Editing a minibinder against bacterial dihydrofolate reductase

The target is bacterial dihydrofolate reductase: MYLIAAVDQNWAIGYQNKLLARISPDLKRFKALTLGHPVLLGRKTLETFPGGKPLPGRQNYILSTNPDYKVENAVVLHSLEEAKAVCPADTFVIGGGQVYRAALDWCDTAYITKIHASFEADAWFPNLDDLPEWELAEEEPVLEDGGLSFHYATYRRKG

The starting binder is: QKLLEEMTPEDREKFEKVKKEYDKWYDKFWKFEKRPGGSDEEERRELLKKYNEMFDKYMDIMWYIQKKIDERNNQ

This is the structural model for those sequences.
Amino acid sequence: MYLIAAVDQNWAIGYQNKLLARISPDLKRFKALTLGHPVLLGRKTLETFPGGKPLPGRQNYILSTNPDYKVENAVVLHSLEEAKAVCPADTFVIGGGQVYRAALDWCDTAYITKIHASFEADAWFPNLDDLPEWELAEEEPVLEDGGLSFHYATYRRKG
Amino acid sequence: QKLLEEMTPEDREKFEKVKKEYDKWYDKFWKFEKRPGGSDEEERRELLKKYNEMFDKYMDIMWYIQKKIDERNNQ
């Protein structure tokens, strides 16, 4: 399985259920990479999408411990055990912080957008540079959009 | 959503126009995907292209409104 996230210099991913930054090229890349793949996300991440609606062109798996939670055009999963059993091997884990942490051991590749700034935050992606089982495999050149510098990095699980 | 509660009437009107177009193309795409008997890949690609354009516009308007609300609350 794969992880995909945009992080600031401190591996922050969000603040008060909001994205830290608006980077159009990164949004386009996210849509292109995940298109045609299953996606796994928590309810709070779904709420950040336009209209709070699942992403078309992808099988959406929404993780929620609420047995009454329902959403059109998606499959709701009620436990991590169910998510691990149901999600196909080519699934992208797309957030939030609790789902990233819980699914980290299921994944072998992480597509990380590194934003060259620090933001106020209350949600984080696990710092892969601190994890010996993960290695930085590829980095792309620095890009700029709307006054922000960023670059794409690919991490892979060793062994 | 907290943004809907904090929008000015002017910004709500702008948002509702974008939301209406987004909902239109969202519904068109899912009706297409749920059709029995297969799909025309060119038609699917065109619908997904239109959906992605509206997705981007929706994200743009939400970001714009968020910045206006943040500026107001910082004064």

Every structure and every effect on binding described here is computed, not measured.

Relative to the starting design, the first template, editing Tyr26 to Asp, Trp30 to Thr, Asn52 to Gly and Trp63 to Gln makes a far poorer predicted binder. In the template, Tyr26 and Trp30 cover target Pro56 and Asn73, Asn52 has a backbone hydrogen bond with target Lys31, and Trp63 lies against target Ala21 and Arg22. The variant cannot be placed reliably on the target. Losing so much aromatic surface is a plausible cause, but no edit is isolated.

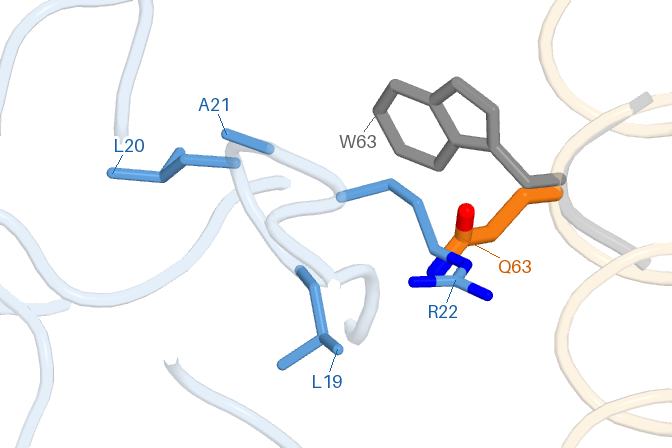
Trp63 to Gln, overlaid on the template pose near target Leu19, Leu20, Ala21 and Arg22, with the old side chain gray, the new one orange and target residues blue. Only one of the repeated predictions is pictured each time, with dashes for its possible hydrogen bonds; the text follows the consensus of the predictions, so the two can differ.

Against the target, Tyr22 to Leu, Tyr51 to His, Asn52 to Asp and Gln66 to Glu make for essentially unchanged predicted binding. Leu22 still touches target Pro50 but cannot hydrogen-bond to its backbone, and Glu66 only grazes target Lys18. His51 stays on target Pro56, and Asp52 on target Lys31. Elsewhere, salt bridges to target Lys53 and Glu72 disappear, perhaps offset by new contacts with its Pro56 and Arg22. The template stays.

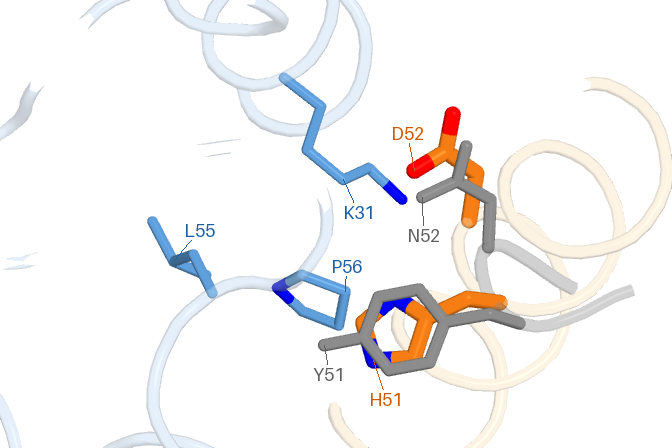
Asn52 to Asp and Tyr51 to His, with target Lys31, Leu55 and Pro56.

If the binder takes on Asp23 to Asn alone, its engagement will likely be preserved. This second-helix position gives up its salt bridge and now only brushes target Lys53, suggesting that the charge is dispensable. The edit is not kept.

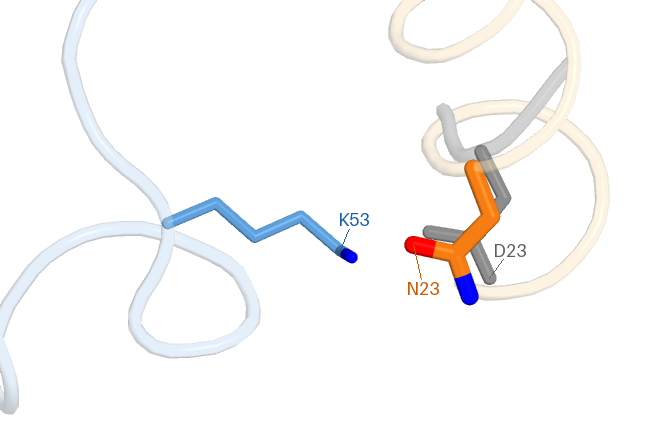
Asp23 to Asn, with target Lys53.

Looking at Phe55 to Met, the predicted binding verdict is unfavorable. From the third helix, the binder's Phe55 rests against target Leu27, Lys31, Pro50 and Leu55. Methionine loses touch with the leucines. Though hydrophobic, its slim, flexible chain probably fills this patch less well than a ring, and Phe55 stays.

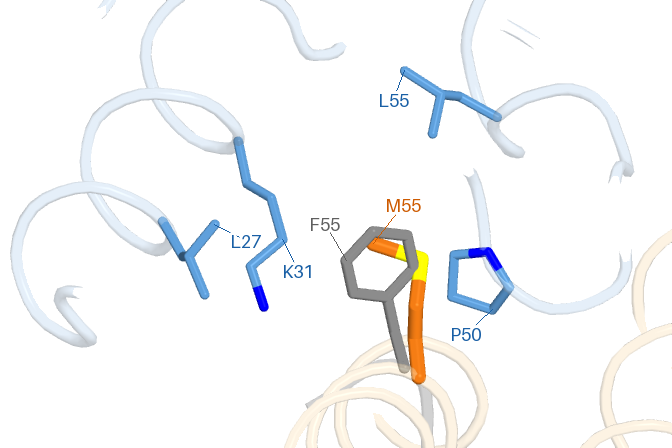
Phe55 to Met, with target Leu27, Lys31, Pro50 and Leu55.

Relative to the template, Tyr22 to Leu, Asp23 to Asn, Glu33 to Met and Gln66 to Glu give a much poorer predicted binder, with no dependable pose. The original residues meet target Pro50, Lys53 and Lys18, apart from Glu33, which has no lasting partner. The edits at 22, 23 and 66 are tolerated in earlier variants, so the contacts do not explain a drop this large.

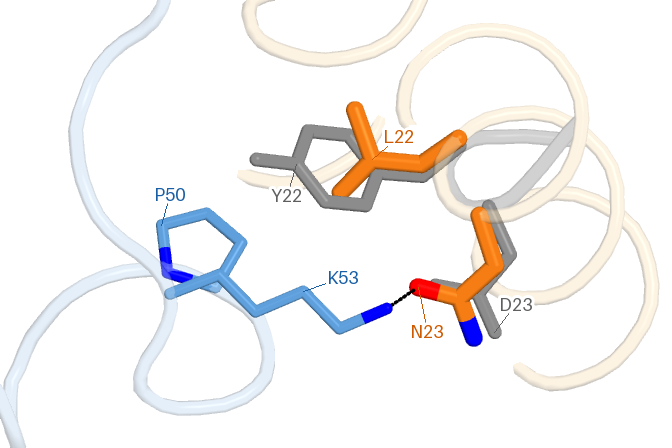
Tyr22 to Leu and Asp23 to Asn, with target Pro50 and Lys53.

Tyr22 to Gln, Trp30 to His, Trp63 to Asp and Gln66 to Asp make for a far worse binder in the model, and its placement is uncertain. Large rings that cover target Pro50, Pro56, Ala21 and Arg22 give way to smaller, more polar groups, which probably bury these surfaces poorly.

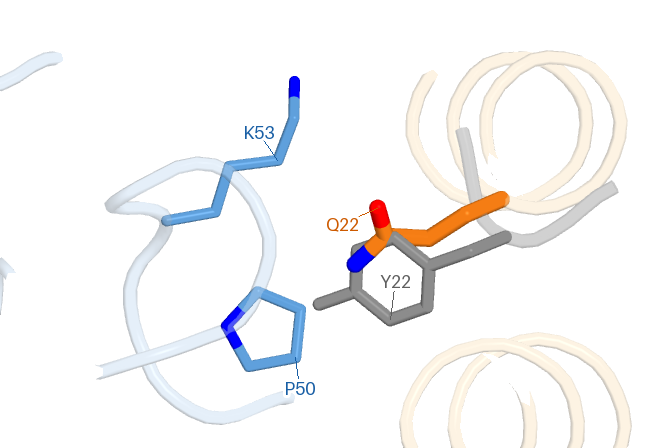
Tyr22 to Gln, with target Pro50 and Lys53.

If the binder takes on Lys34 to Met, Phe55 to Thr, Trp63 to Leu and Gln66 to Met, its engagement will likely be severely impaired. No trustworthy pose emerges. The edits remove the charge that pairs with target Glu72 and the rings that meet target Pro50 and Arg22, and any of these losses could contribute.

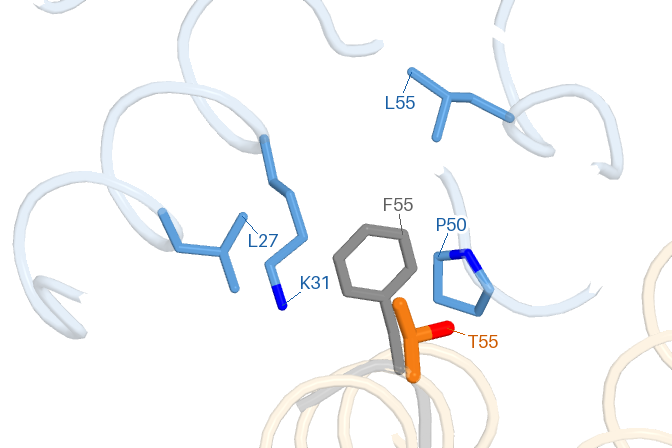
Phe55 to Thr, overlaid on the template pose near target Leu27, Lys31, Pro50 and Leu55.

For Asp23 to Asn, Lys34 to Arg, Tyr51 to His and Gln66 to Glu, the computed verdict is neutral. Each replacement keeps its target partners: Asn23 hydrogen-bonds to Lys53, Arg34 holds Glu72 and Asn73, His51 sits on Pro56, and Glu66 meets Lys18. Hydrogen bonds to the target backbone at Pro50 and Gly51 go, while packing on its Phe49 and Pro56 grows, possibly in compensation. The template is unchanged.

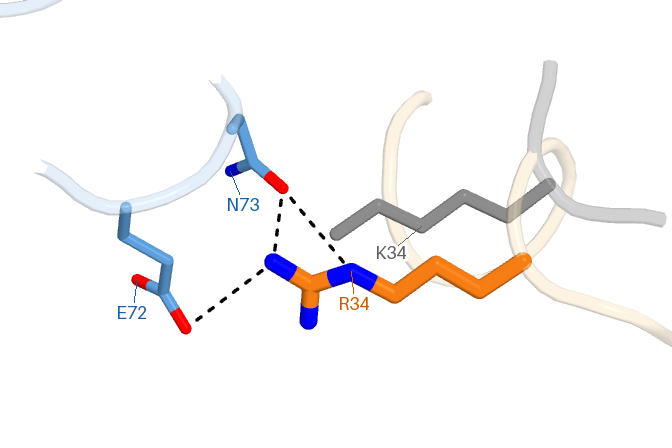
Lys34 to Arg, with target Glu72 and Asn73.

Compared with the template, Tyr22 to Asp, Phe29 to Pro, Glu33 to Ile and Lys34 to Ala yield a far poorer predicted binder that has no reliable placement. Side chains facing target Pro50, Pro56 and Glu72 are replaced together. Proline, which lacks a backbone amide hydrogen, may also disrupt the second helix.

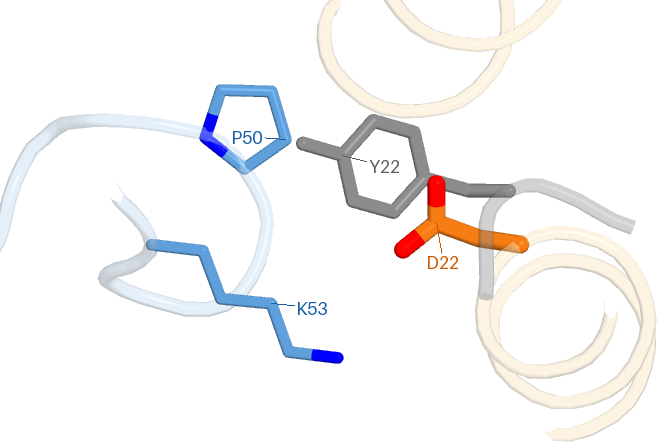
Tyr22 to Asp, overlaid on the template pose near target Pro50 and Lys53.

Against the target, Phe55 to Tyr makes for a better predicted binder. The ring keeps target Pro50 and Leu55 and exchanges Leu27 and Lys31 for Pro56. Binder Tyr22, Asn52 and Met62 gain packing on target Lys53, Pro56 and Pro50, respectively, although Tyr22 loses its hydrogen bond. The new hydroxyl shows no bond to the target, so the gain may reflect a closer fit along this loop. This variant becomes the template.

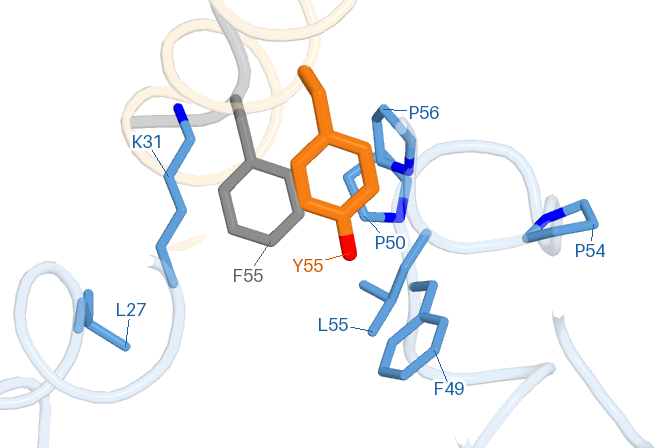
Phe55 to Tyr, with target residues including Leu27, Lys31, Pro50, Leu55 and Pro56.

If the binder takes on Glu33 to Met, Glu42 to Lys, Asn52 to Asp and Asp70 to Glu, its engagement will likely be enhanced. Where Asn52 only leans on target Lys31 and Pro56, Asp52 forms a salt bridge with that lysine. Glu70, a methylene longer than aspartate, reaches target Lys18 for another. Met33 and Lys42 have no persistent target contact, so the new charge pairs are the likeliest explanation, though neither is isolated. All four edits enter the template.

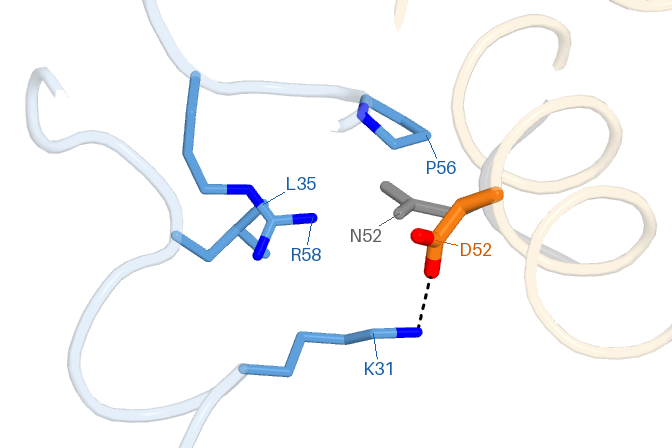
Asn52 to Asp, with target Lys31, Leu35, Pro56 and Arg58.

Looking at Arg12 to Lys, the predicted verdict is neutral. The edit conserves the charge at a second-helix site where neither residue steadily engages the target. Arg12 stays.

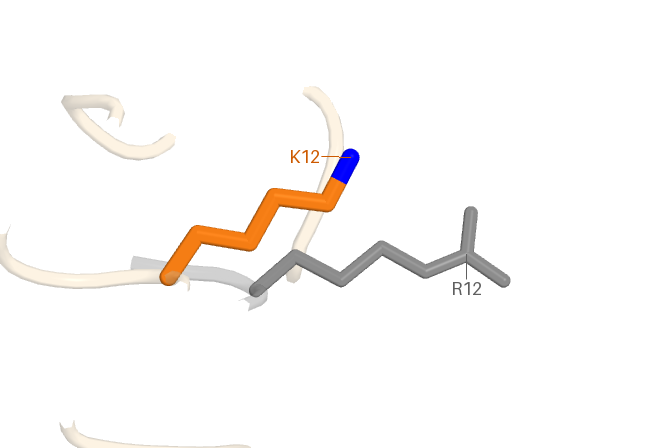
Arg12 to Lys, with no target residue near enough to draw.

Relative to the template, Tyr22 to Ile, Trp30 to Gln and Trp63 to Glu make a far poorer predicted binder, and the pose moves. Ile22 touches target Pro50 instead of Lys53, Gln30 hydrogen-bonds to target Asn73, and Glu63 replaces packing on target Ala21 and Arg22 with a salt bridge to the arginine. The new polar contacts apparently cannot make up for the missing rings.

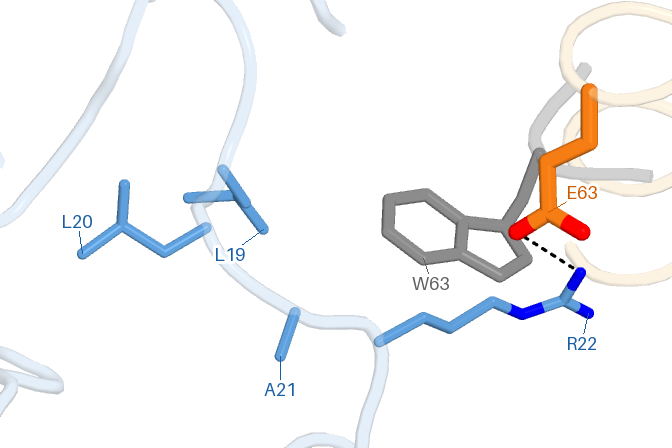
Trp63 to Glu, with target Leu19, Leu20, Ala21 and Arg22.

Tyr22 to Met, Tyr55 to Asp and Trp63 to Gln make for a much worse modelled binder, again repositioned. Met22 meets target Pro50, Asp55 leaves the proline-rich loop to pair with target Lys31, and Gln63 hydrogen-bonds to target Asp145 and the Ser24 backbone. Binder Met59 loses target Pro50, and binder Asp60 loses target Arg22. Trading aromatic packing for polar bonds again appears costly.

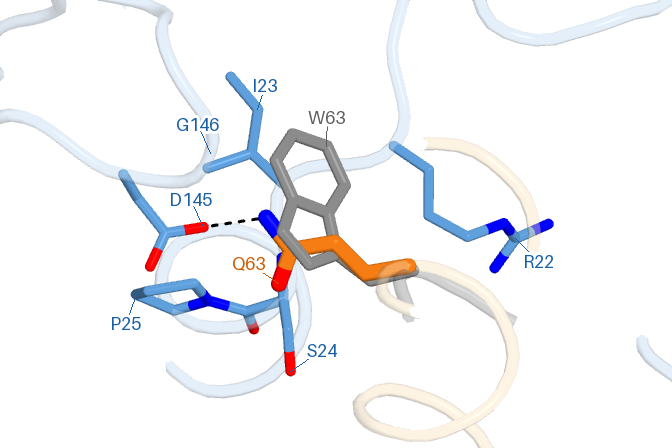
Trp63 to Gln, with the old binder laid onto the new pose near target Arg22, Ser24 and Asp145.

With Asp23 to Asn, Arg35 to Gln and Tyr55 to Phe, engagement will likely be enhanced. Asn23 holds target Lys53 by a hydrogen bond instead of a salt bridge, and binder loop position 35 remains without a steady partner. The restored Phe55 keeps target Pro50, Leu55 and Pro56 and adds Phe49, while binder Tyr22 regains target Pro50. Since tyrosine is favored earlier, the preferred ring may depend on its surroundings, or the accompanying edits may supply the gain. This variant is the new template.

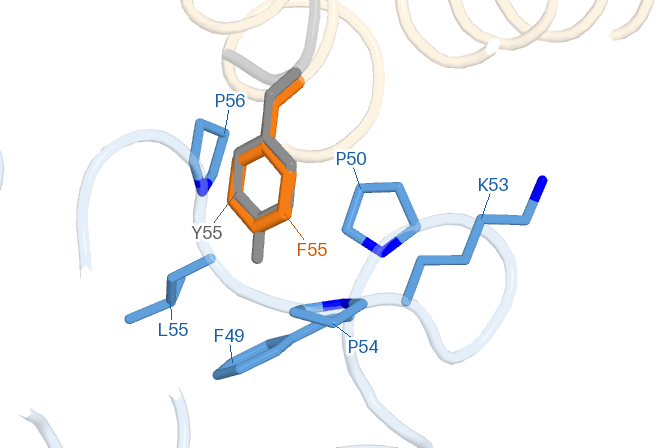
Tyr55 to Phe, with target residues including Phe49, Pro50, Leu55 and Pro56.

Looking at Leu4 to Tyr, Met33 to Glu, Asp52 to Asn and Gln66 to Arg, the computed verdict is unfavorable. Binder positions 4 and 33 have no stable contact before or after. Asn52 keeps target Pro56 but loses the salt bridge to Lys31, and Arg66 brings a positive charge beside target Lys18. A poorer charge match at either lysine could explain the result, and the edits are dropped.

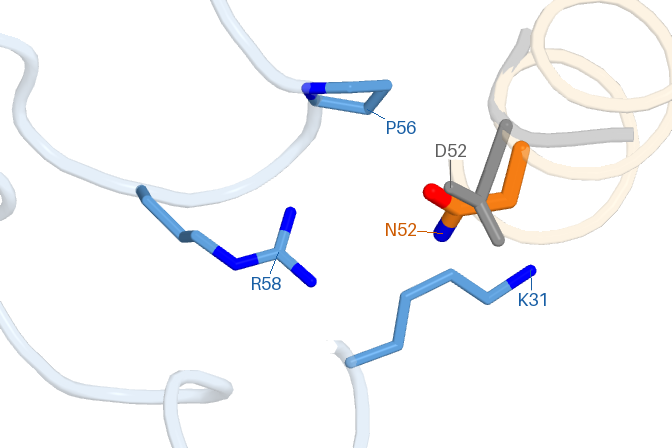
Asp52 to Asn, with target Lys31, Pro56 and Arg58.

Relative to the template, Tyr22 to Phe gives a roughly equivalent predicted binder. Either ring lies against target Pro50 and Lys53, so the hydroxyl seems unnecessary, even though neighboring binder Asn23 loses its hydrogen bond to that lysine. Tyr22 stays.

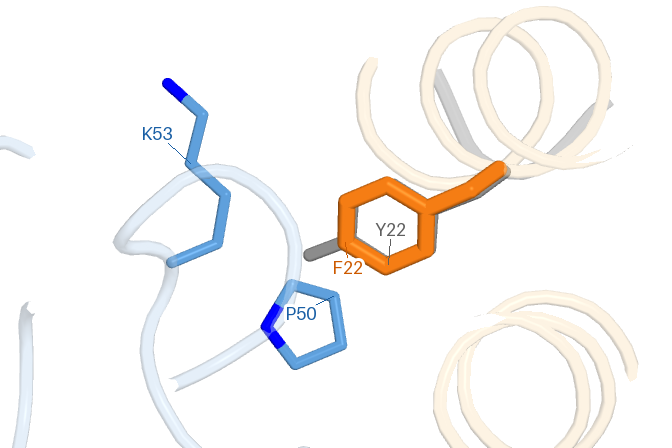
Tyr22 to Phe, with target Pro50 and Lys53.

The best design carries Asp23 to Asn, Glu33 to Met, Arg35 to Gln, Glu42 to Lys, Asn52 to Asp and Asp70 to Glu. It is predicted to bind far better than the start, with a confidently modelled interface. Its sequence is: QKLLEEMTPEDREKFEKVKKEYNKWYDKFWKFMKQPGGSDEKERRELLKKYDEMFDKYMDIMWYIQKKIEERNNQ

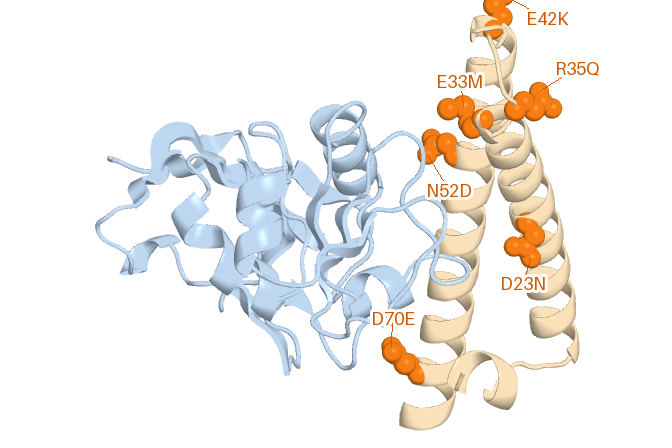
The final complex, with the target pale blue, the binder pale orange and side chains that differ from the start as orange spheres.

The predictions favor a binder that covers the target loop from Phe49 to Pro56 with aromatic side chains. Binder position 55 does best with Phe or Tyr, supported by rings at 22, 26, 51 and 58 and by Met59. Position 22 accepts Phe and, in one combination, Leu, while 51 tolerates His. Trp30 on target Asn73 and Trp63 on target Ala21 and Arg22 look worth keeping: every variant replacing either fares far worse, though always with other edits present.

Around this packing, the predictions favor acidic side chains facing the target's basic ones: binder Asp52 and Asp56 at Lys31, Asp60 at Arg22, and Glu70 at Lys18. Binder position 23 can be Asp or Asn, and 34 Lys or Arg. They argue against shrinking several interface rings at once, even in exchange for salt bridges or hydrogen bonds, and, less certainly, against proline within the second helix or a positive charge next to target Lys18.